# Mutating a minibinder against 5-formyltetrahydrofolate cyclo-ligase

The starting design was a 64-residue minibinder modelled against 5-formyltetrahydrofolate cyclo-ligase from a Gammaproteobacteria bacterium.

Starting design: REIIDFADLKEQREFSRIMIRKPYDLIEEFGDEDGEVTDEDLDKMEKINNKASDELKEELKENR

Target: MKALRASLRRRREQLPPALVSARSATIARSLWQLPMLARCRRIACYEAVDGEVDCASFMAAALARGRRIYLPVVHGRSLVFAPWHPGLPMARNRFGIPEPATDPATWLRGTQLDVVLTPLVAFDADGRRLGMGGGFYDRSFAFTRQRGRWRRPLLIGLAHEFQCVASLPDRSWDVGMHAVVTESGVRLF

Here is the predicted structure of the unmutated complex.
């Protein structure tokens, strides 16, 4: 799994910036056409790096439509979610990584979100996700594995089509996705 | 927590791009086949990342 992760990371990083930009625009359009997002208020996004699908235009449009945007922040071995808007001051967390300089009392846990847009390294036809490692996503959304107890958040991967692989391992601690959106369209799981 | 003093949005984006990536590189180095790291590894990562963060902050100031 380390080798697959490294190989796909390198391939993603090597994508021409113009191609990433064009695909990101297509994916943002597809997201706005999803009925499941029509009534979502609290949306977690991410800051794209290394050829990841860029959701910046989606974030701006969401704010303009009165939605609230949150970014993931490392908290222990999991994630919490800080409110974000353009121009917000940044502070360093315990790992020296920039995070929104907002009052931690305003930060949300995953249970309080309607939708989570997440990057990934690979996905398969069953909605299994291979992330960057460390297990932060899986620990943060482990509660969604309790079928029937939580209907939110909807976990939506944003990816390039080449990141679809034939099969990923099915591990008991892995948290899958409800959908993936690529430049080729939407997959529901 | 200390607010980071950036000269402009371009400097902020460059700092963020570099620093957001670093834990992923360290997880690839320290992690097992599943990408799991120990608490001891996290402590090492914290030291490495904070050193890199301080150095990058100073480098960006010098380039202003």
């Amino acid at each position: 799994m380390k080798a697959l992760r490294a190989s796909l990371r390198r391939r993603r990083e090597q994508l021409p910036p113009a191609l990433v930009s064009a695909r990101s625009a297509t994916i943002a359009r597809s997201l706005w056409q999803l009925p499941m997002l029509a009534r979502c208020r609290r949306i977690a996004c991410y800051e794209a790096v290394d050829g990841e699908v860029d959701c910046a235009s989606f974030m701006a449009a969401a704010l303009a439509r009165g939605r609230r945007i949150y970014l993931p922040v490392v908290h222990g071995r999991s994630l919490v979610f800080a409110p974000w808007h353009p121009g917000l001051p940044m502070a360093r967390n315990r790992f020296g990584i920039p995070e929104p300089a907002t009052d931690p009392a305003t930060w949300l846990r995953g249970t309080q979100l309607d939708v989570v847009l997440t990057p990934l390294v690979a996905f398969d036809a069953d909605g299994r996700r291979l992330g960057m490692g460390g297990g932060f996503y899986d620990r943060s959304f482990a509660f969604t594995r309790q079928r029937g107890r939580w209907r939110r958040p909807l976990l939506i991967g944003l990816a390039h089509e080449f990141q679809c692989v034939a099969s990923l391992p099915d591990r008991s601690w892995d948290v899958g996705m409800h959908a993936v959106v690529t430049e080729s369209g939407v997959r529901l799981f | 927590r200390e607010i980071i003093d950036f000269a402009d949005l371009k400097e902020q984006r460059e700092f963020s791009r570099i620093m957001i990536r670093k834990p992923y590189d360290l997880i690839e180095e320290f992690g097992d086949e599943d990408g799991e790291v120990t608490d001891e590894d996290l402590d090492k990562m914290e030291k490495i990342n904070n050193k890199a963060s301080d150095e990058l902050k100073e480098e960006l100031k010098e380039n202003r």

The binder's N-terminal loop ran alongside target residues M90 to R92. Helix 1 stretched from target P98 and I97, past V49, to a charged patch around R9. The connecting loop reached target G134, R139 and R171, and helix 2 returned across target R77, R94 and F95 to R92.

All structures and statements about binding here come from computation, not from experiment. Each step mutated the incumbent, the best design so far, and was compared with it.

## 1. L42A

Binder L42, in helix 2, rested against target R77 and F95. Shortening it to alanine decreased predicted affinity, and the variant could not be placed reliably on the target. A methyl group probably left too little nonpolar surface to cover these side chains.

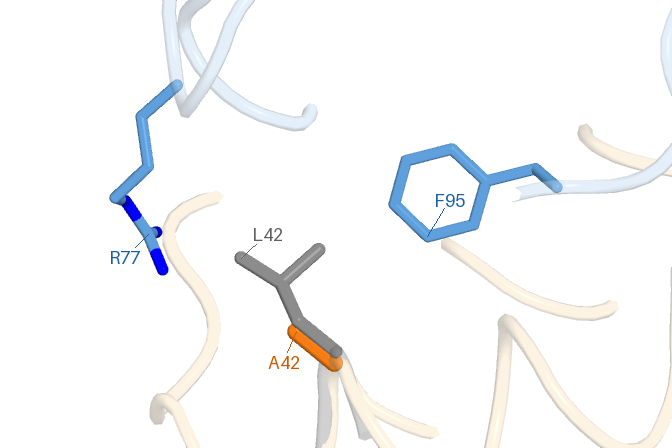
L42A laid onto the earlier design's pose near target R77 and F95, with the old side chain gray, the new one orange and target residues blue. Only one of the repeated predictions is pictured each time, with dashes for its possible hydrogen bonds; a bond that most other predictions lack is treated as absent in the text.

## 2. D39F

Binder D39, early in helix 2, formed a salt bridge with target R77. Phenylalanine in its place was predicted to destabilize the complex. No dependable binding geometry emerged, but the lost charge pair, the added bulk or both may have been responsible.

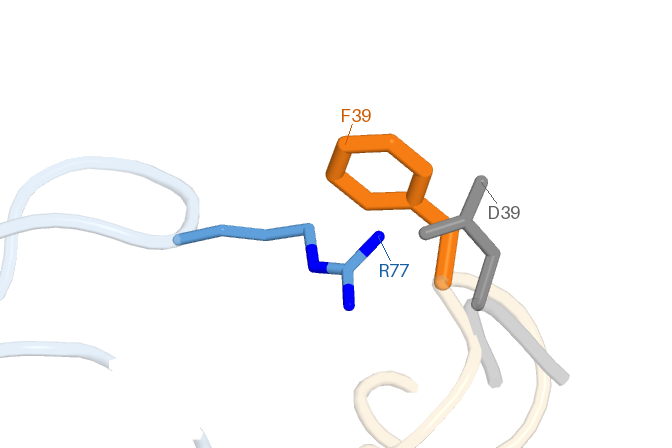
D39F beside target R77.

## 3. I4L

In the binder's N-terminal loop, I4 made a backbone hydrogen bond with target M90 and lay against M90, A91, R92 and P98. With leucine, predicted affinity was essentially unchanged, so the starting design remained the incumbent. L4 kept the hydrogen bond and, except at M90, the packing, suggesting that a similar hydrophobic side chain could serve.

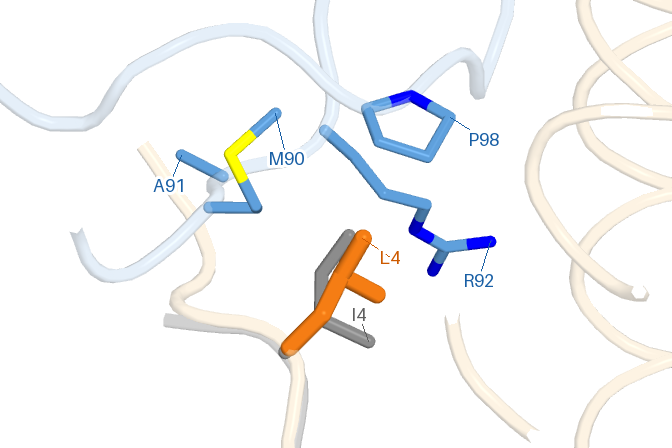
I4L among target M90, A91, R92 and P98.

## 4. I4E

Binder I4, seated between target M90 and P98, was next replaced with glutamate. Predicted affinity decreased, and the variant's position was uncertain. Although target R92 was nearby, the site probably suited a hydrocarbon better than a carboxylate, which is costly to shield from water.

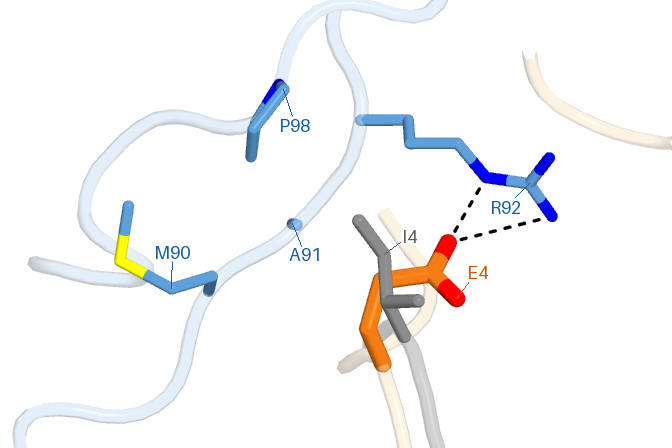
E4 in place of I4, with target M90, A91, R92 and P98.

## 5. E2Q

Binder E2, in the same loop, formed a salt bridge with target R92. Its neutral counterpart, glutamine, had little effect on predicted affinity and was not retained. Q2 hydrogen-bonded to R92 through both side chain and backbone, which may have compensated for the missing charge.

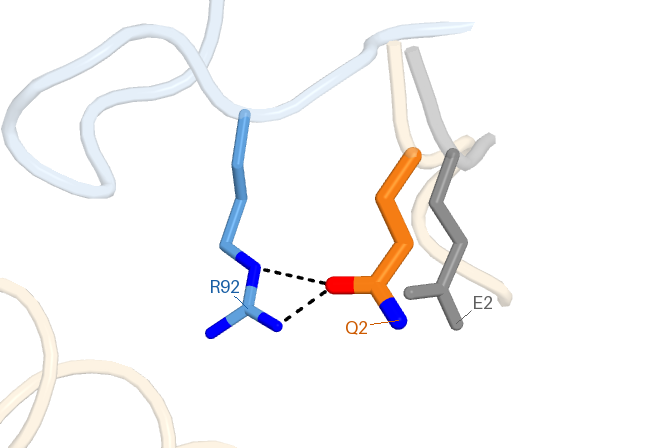
E2Q next to target R92.

## 6. E29Q

Near the end of helix 1, binder E29 only grazed target K2. Glutamine was predicted neither to stabilize nor to destabilize the complex appreciably, and the incumbent stayed. Q29 was equally peripheral, so the charge here appeared to matter little.

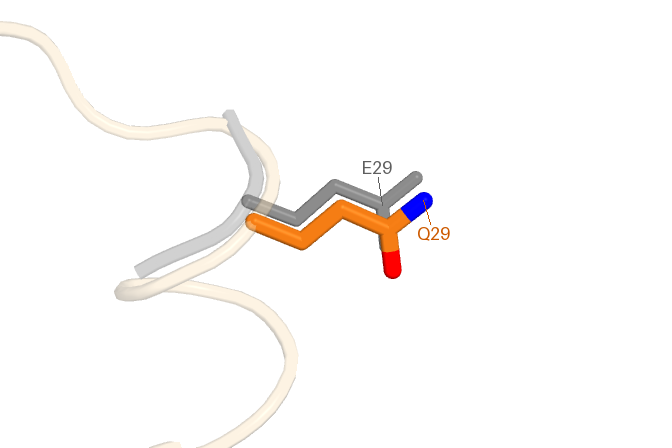
E29Q, with no target residue close enough to be drawn.

## 7. N50D

Binder N50, in helix 2, hydrogen-bonded to the backbone of target R94 and G96 and touched F95. Predicted affinity decreased with aspartate, and the model settled on no reliable arrangement. Aspartate resembles asparagine in shape but cannot donate a side-chain hydrogen bond, a likely handicap beside backbone carbonyls.

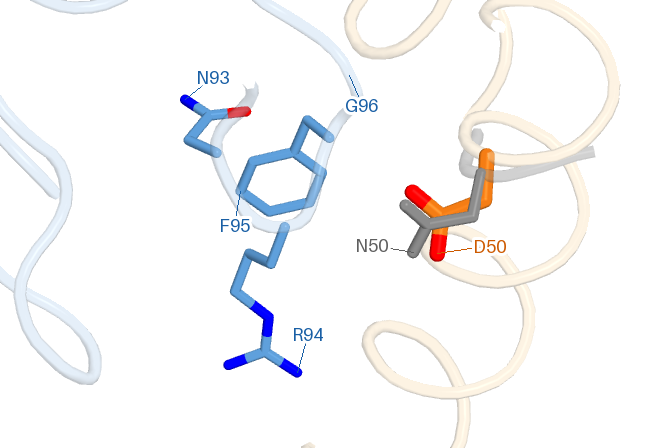
N50D alongside target N93, R94, F95 and G96.

## 8. E29D

This mutation shortened binder E29, on the fringe of target K2, while keeping its charge. It was predicted to destabilize the complex strongly, leaving the binding mode unresolved. Target contacts did not explain this. Aspartate favors helices less than glutamate or glutamine does, so it may have disturbed the end of helix 1.

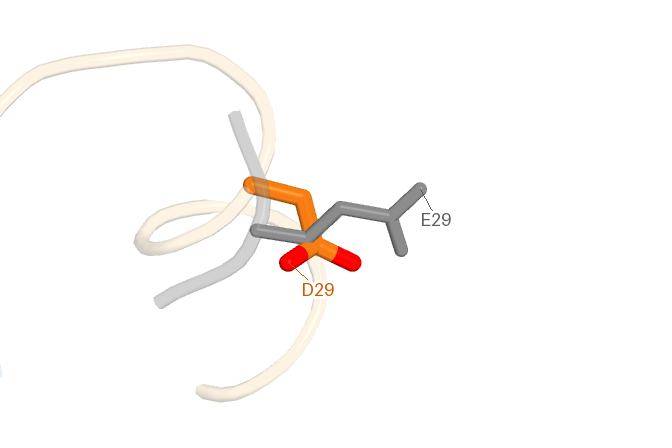
The E29D site, too far from the target for any of its residues to appear.

## 9. R21H

Binder R21, in helix 1, formed salt bridges with target E13 and D50, despite lying near the like-charged R9. Histidine decreased predicted affinity and gave no trustworthy placement. Being shorter and mostly neutral, it was probably unable to pair with these acids.

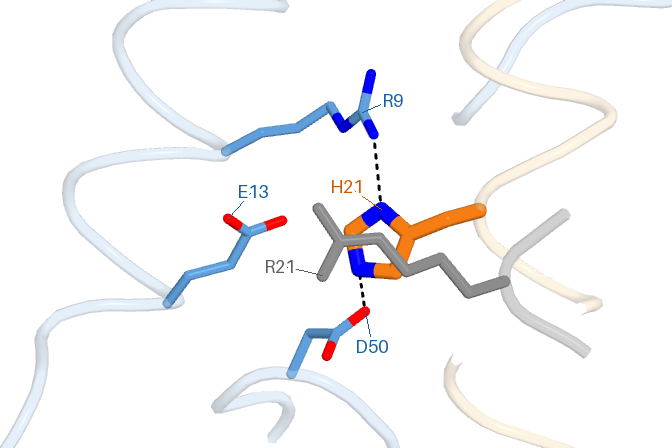
R21H near target R9, E13 and D50.

## 10. I4Q

Glutamine was substituted for binder I4, whose side chain met target M90, A91, R92 and P98. A large decrease in predicted affinity followed, with no well-defined complex. Since both glutamate and glutamine fared poorly while leucine was tolerated, the position appeared to need hydrophobicity, and avoiding charge was not enough.

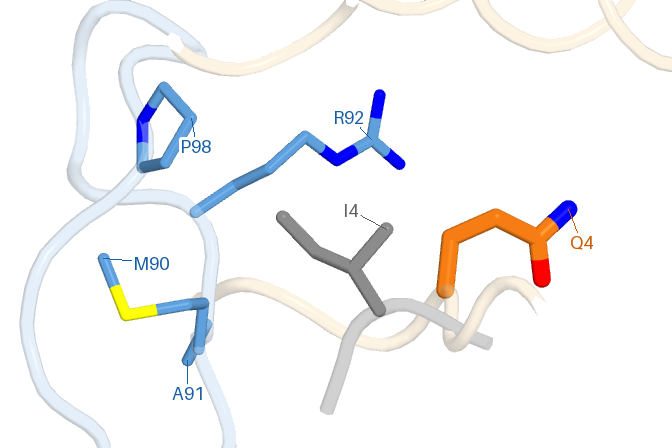
I4Q laid onto the earlier design's pose, with target M90, A91, R92 and P98.

## 11. S53H

Binder S53, in helix 2, hydrogen-bonded to target R92 and to the backbone of G96, which it also lay against. Histidine increased predicted affinity, and this variant became the incumbent. H53 kept the G96 interactions and added packing against R92, while binder N50 gained a backbone hydrogen bond to that arginine. The ring probably helped by covering more surface while remaining able to hydrogen-bond.

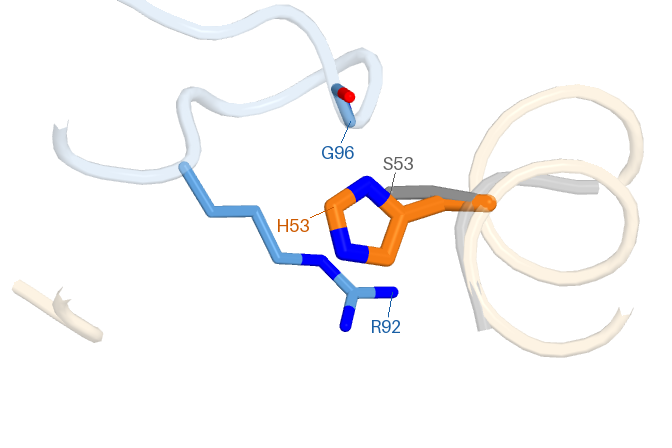
S53H beside target R92 and G96.

## 12. N49M

Binder N49, a helical turn earlier, touched target F95. Methionine was predicted to stabilize the complex greatly and was carried forward with S53H. M49 contacted both F95 and I97 of the target. A long, flexible, nonpolar side chain likely matched this hydrophobic patch much better than a short amide.

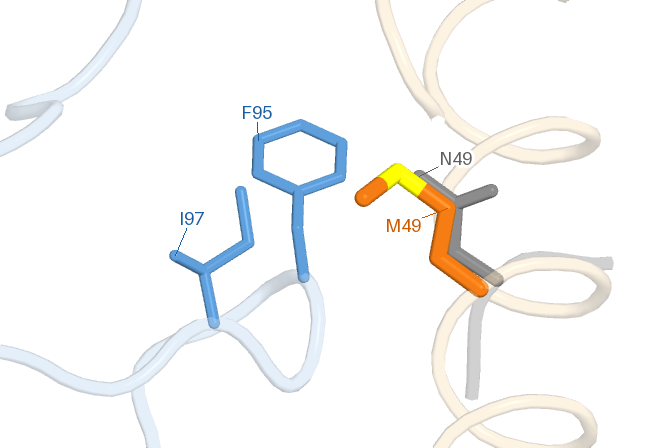
N49M with target F95 and I97.

## 13. D25N

In helix 1, binder D25 formed a salt bridge with target R9. Predicted affinity decreased sharply with asparagine, and the variant's orientation was left in doubt. The mutation removed a charge, but without dependable contacts the cause of so large an effect could not be established.

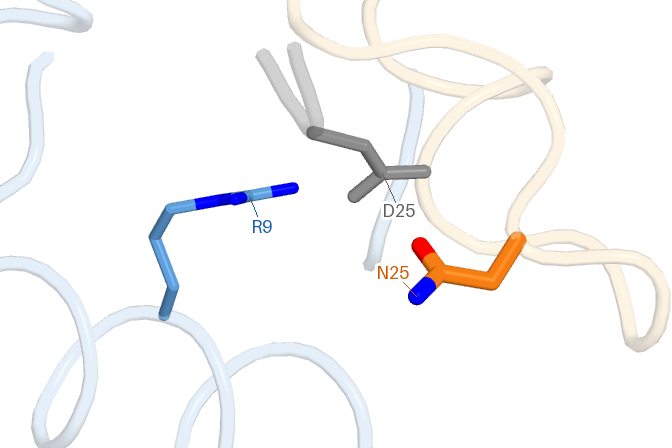
D25N laid onto the earlier design's pose near target R9.

## 14. H53F

Binder H53 lay against target R92 and G96 and hydrogen-bonded to the G96 backbone. Exchanging it for phenylalanine was predicted to destabilize the complex, so histidine stayed. F53 preserved the packing but lost the hydrogen bond, and the backbone bond from binder N50 to target R92 also disappeared. Histidine's advantage therefore seemed to depend on its polarity as well as its ring.

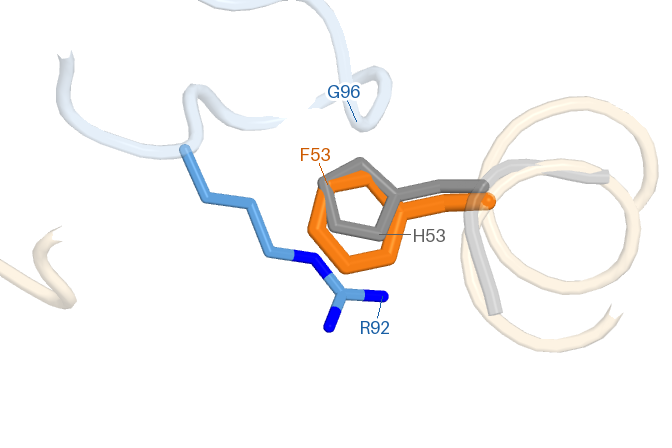
H53F against target R92 and G96.

## 15. P23F

Binder P23, within helix 1, contacted target I97. With phenylalanine, predicted affinity increased, and the incumbent now carried P23F/N49M/S53H. F23 reached target F95 and F136 as well as I97, and binder M19 and L42 gained contact with target G96 and F95, respectively. The ring probably filled out the hydrophobic cluster shared with binder M49, and removing a proline may also have eased the helix.

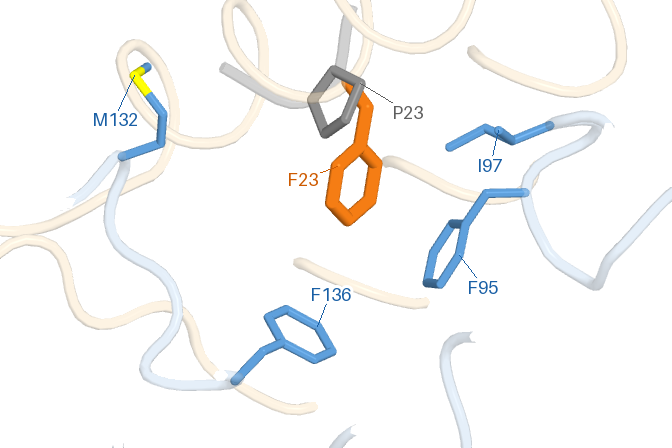
P23F among target F95, I97, M132 and F136.

## 16. R21K

Binder R21, paired with target E13 and D50, was changed to lysine. Predicted affinity held about level, and arginine was retained. K21 preserved the salt bridges, although binder D25 now sat near the same target acids. Together with R21H, this suggested that a long, positively charged side chain mattered more than arginine specifically.

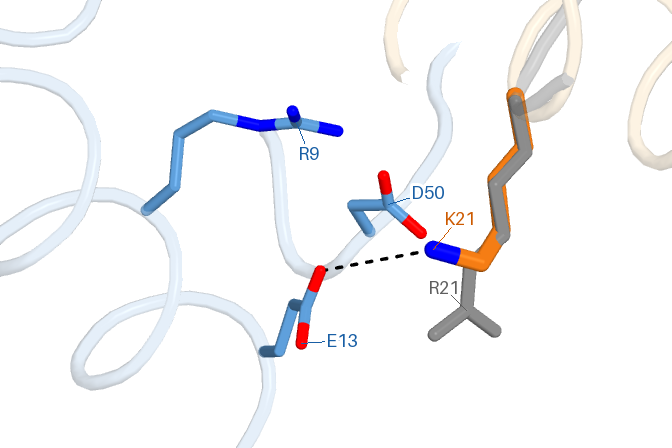
R21K with target R9, E13 and D50.

## 17. F15Q

Binder F15, in helix 1, rested on target P98. Glutamine was predicted to destabilize the complex severely. Q15 made no persistent target contact, and binder E2 lost its packing and backbone hydrogen bond with target R92. Binder F6 and S16 picked up contact with P98, but apparently could not replace the original aromatic face against the proline ring.

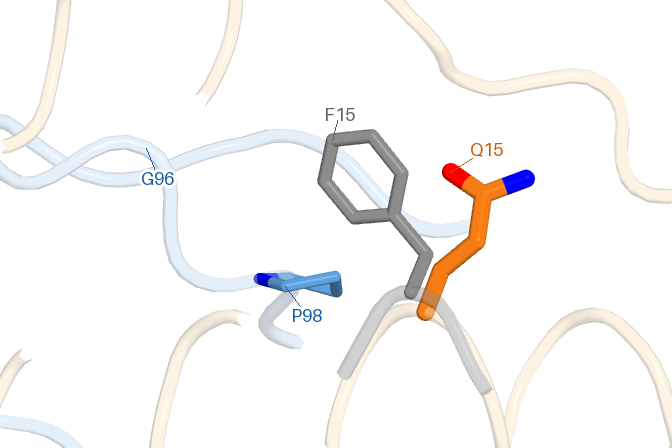
F15Q near target G96 and P98.

## 18. D25Q

Binder D25, the salt-bridge partner of target R9, was replaced with glutamine. This left predicted affinity roughly unchanged, and the incumbent stood. Q25 only brushed R9, so the salt bridge appeared dispensable and lost charge alone was unlikely to explain D25N. Glutamine suits helices better than asparagine, which could account for the difference, although P23F had been added between the two steps.

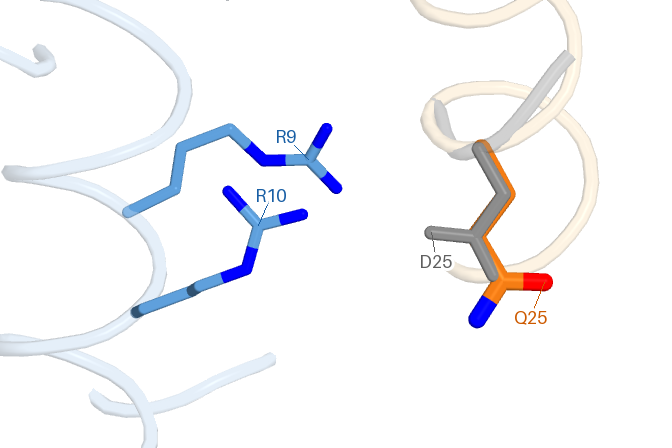
D25Q near target R9 and R10.

## The best design and what the target favors

The best design was P23F/N49M/S53H. Its predicted affinity was far higher than that of the starting design, and its interface was modelled with confidence.

Final design: REIIDFADLKEQREFSRIMIRKFYDLIEEFGDEDGEVTDEDLDKMEKIMNKAHDELKEELKENR

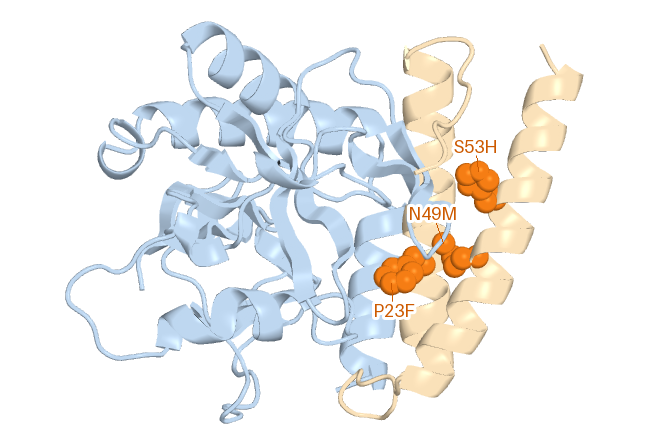
The whole final complex, with the target pale blue, the binder pale orange and the side chains that differ from the start as orange spheres.

The predictions favored generous nonpolar coverage of target F95, I97 and F136. Methionine at binder position 49 gave the largest gain, phenylalanine at 23 added to it, and leucine at 42 outperformed alanine. Around target P98, they favored phenylalanine at binder position 15 and isoleucine or leucine at 4; the polar replacements tried there were all unfavorable.

Along target R92 to G96, the preferred side chains could donate hydrogen bonds to the backbone: asparagine at binder position 50 and histidine at 53. Aspartate at 50 and phenylalanine at 53 both decreased predicted affinity.

Charge mattered selectively. The predictions favored arginine or lysine over histidine at binder position 21, facing target E13 and D50, and aspartate over phenylalanine at 39, facing target R77. Glutamine could stand in for the acids at binder positions 2, 25 and 29. The predictions did, however, argue strongly against asparagine at 25 and aspartate at 29, conservative-looking mutations whose cost may lie in the binder's own helix.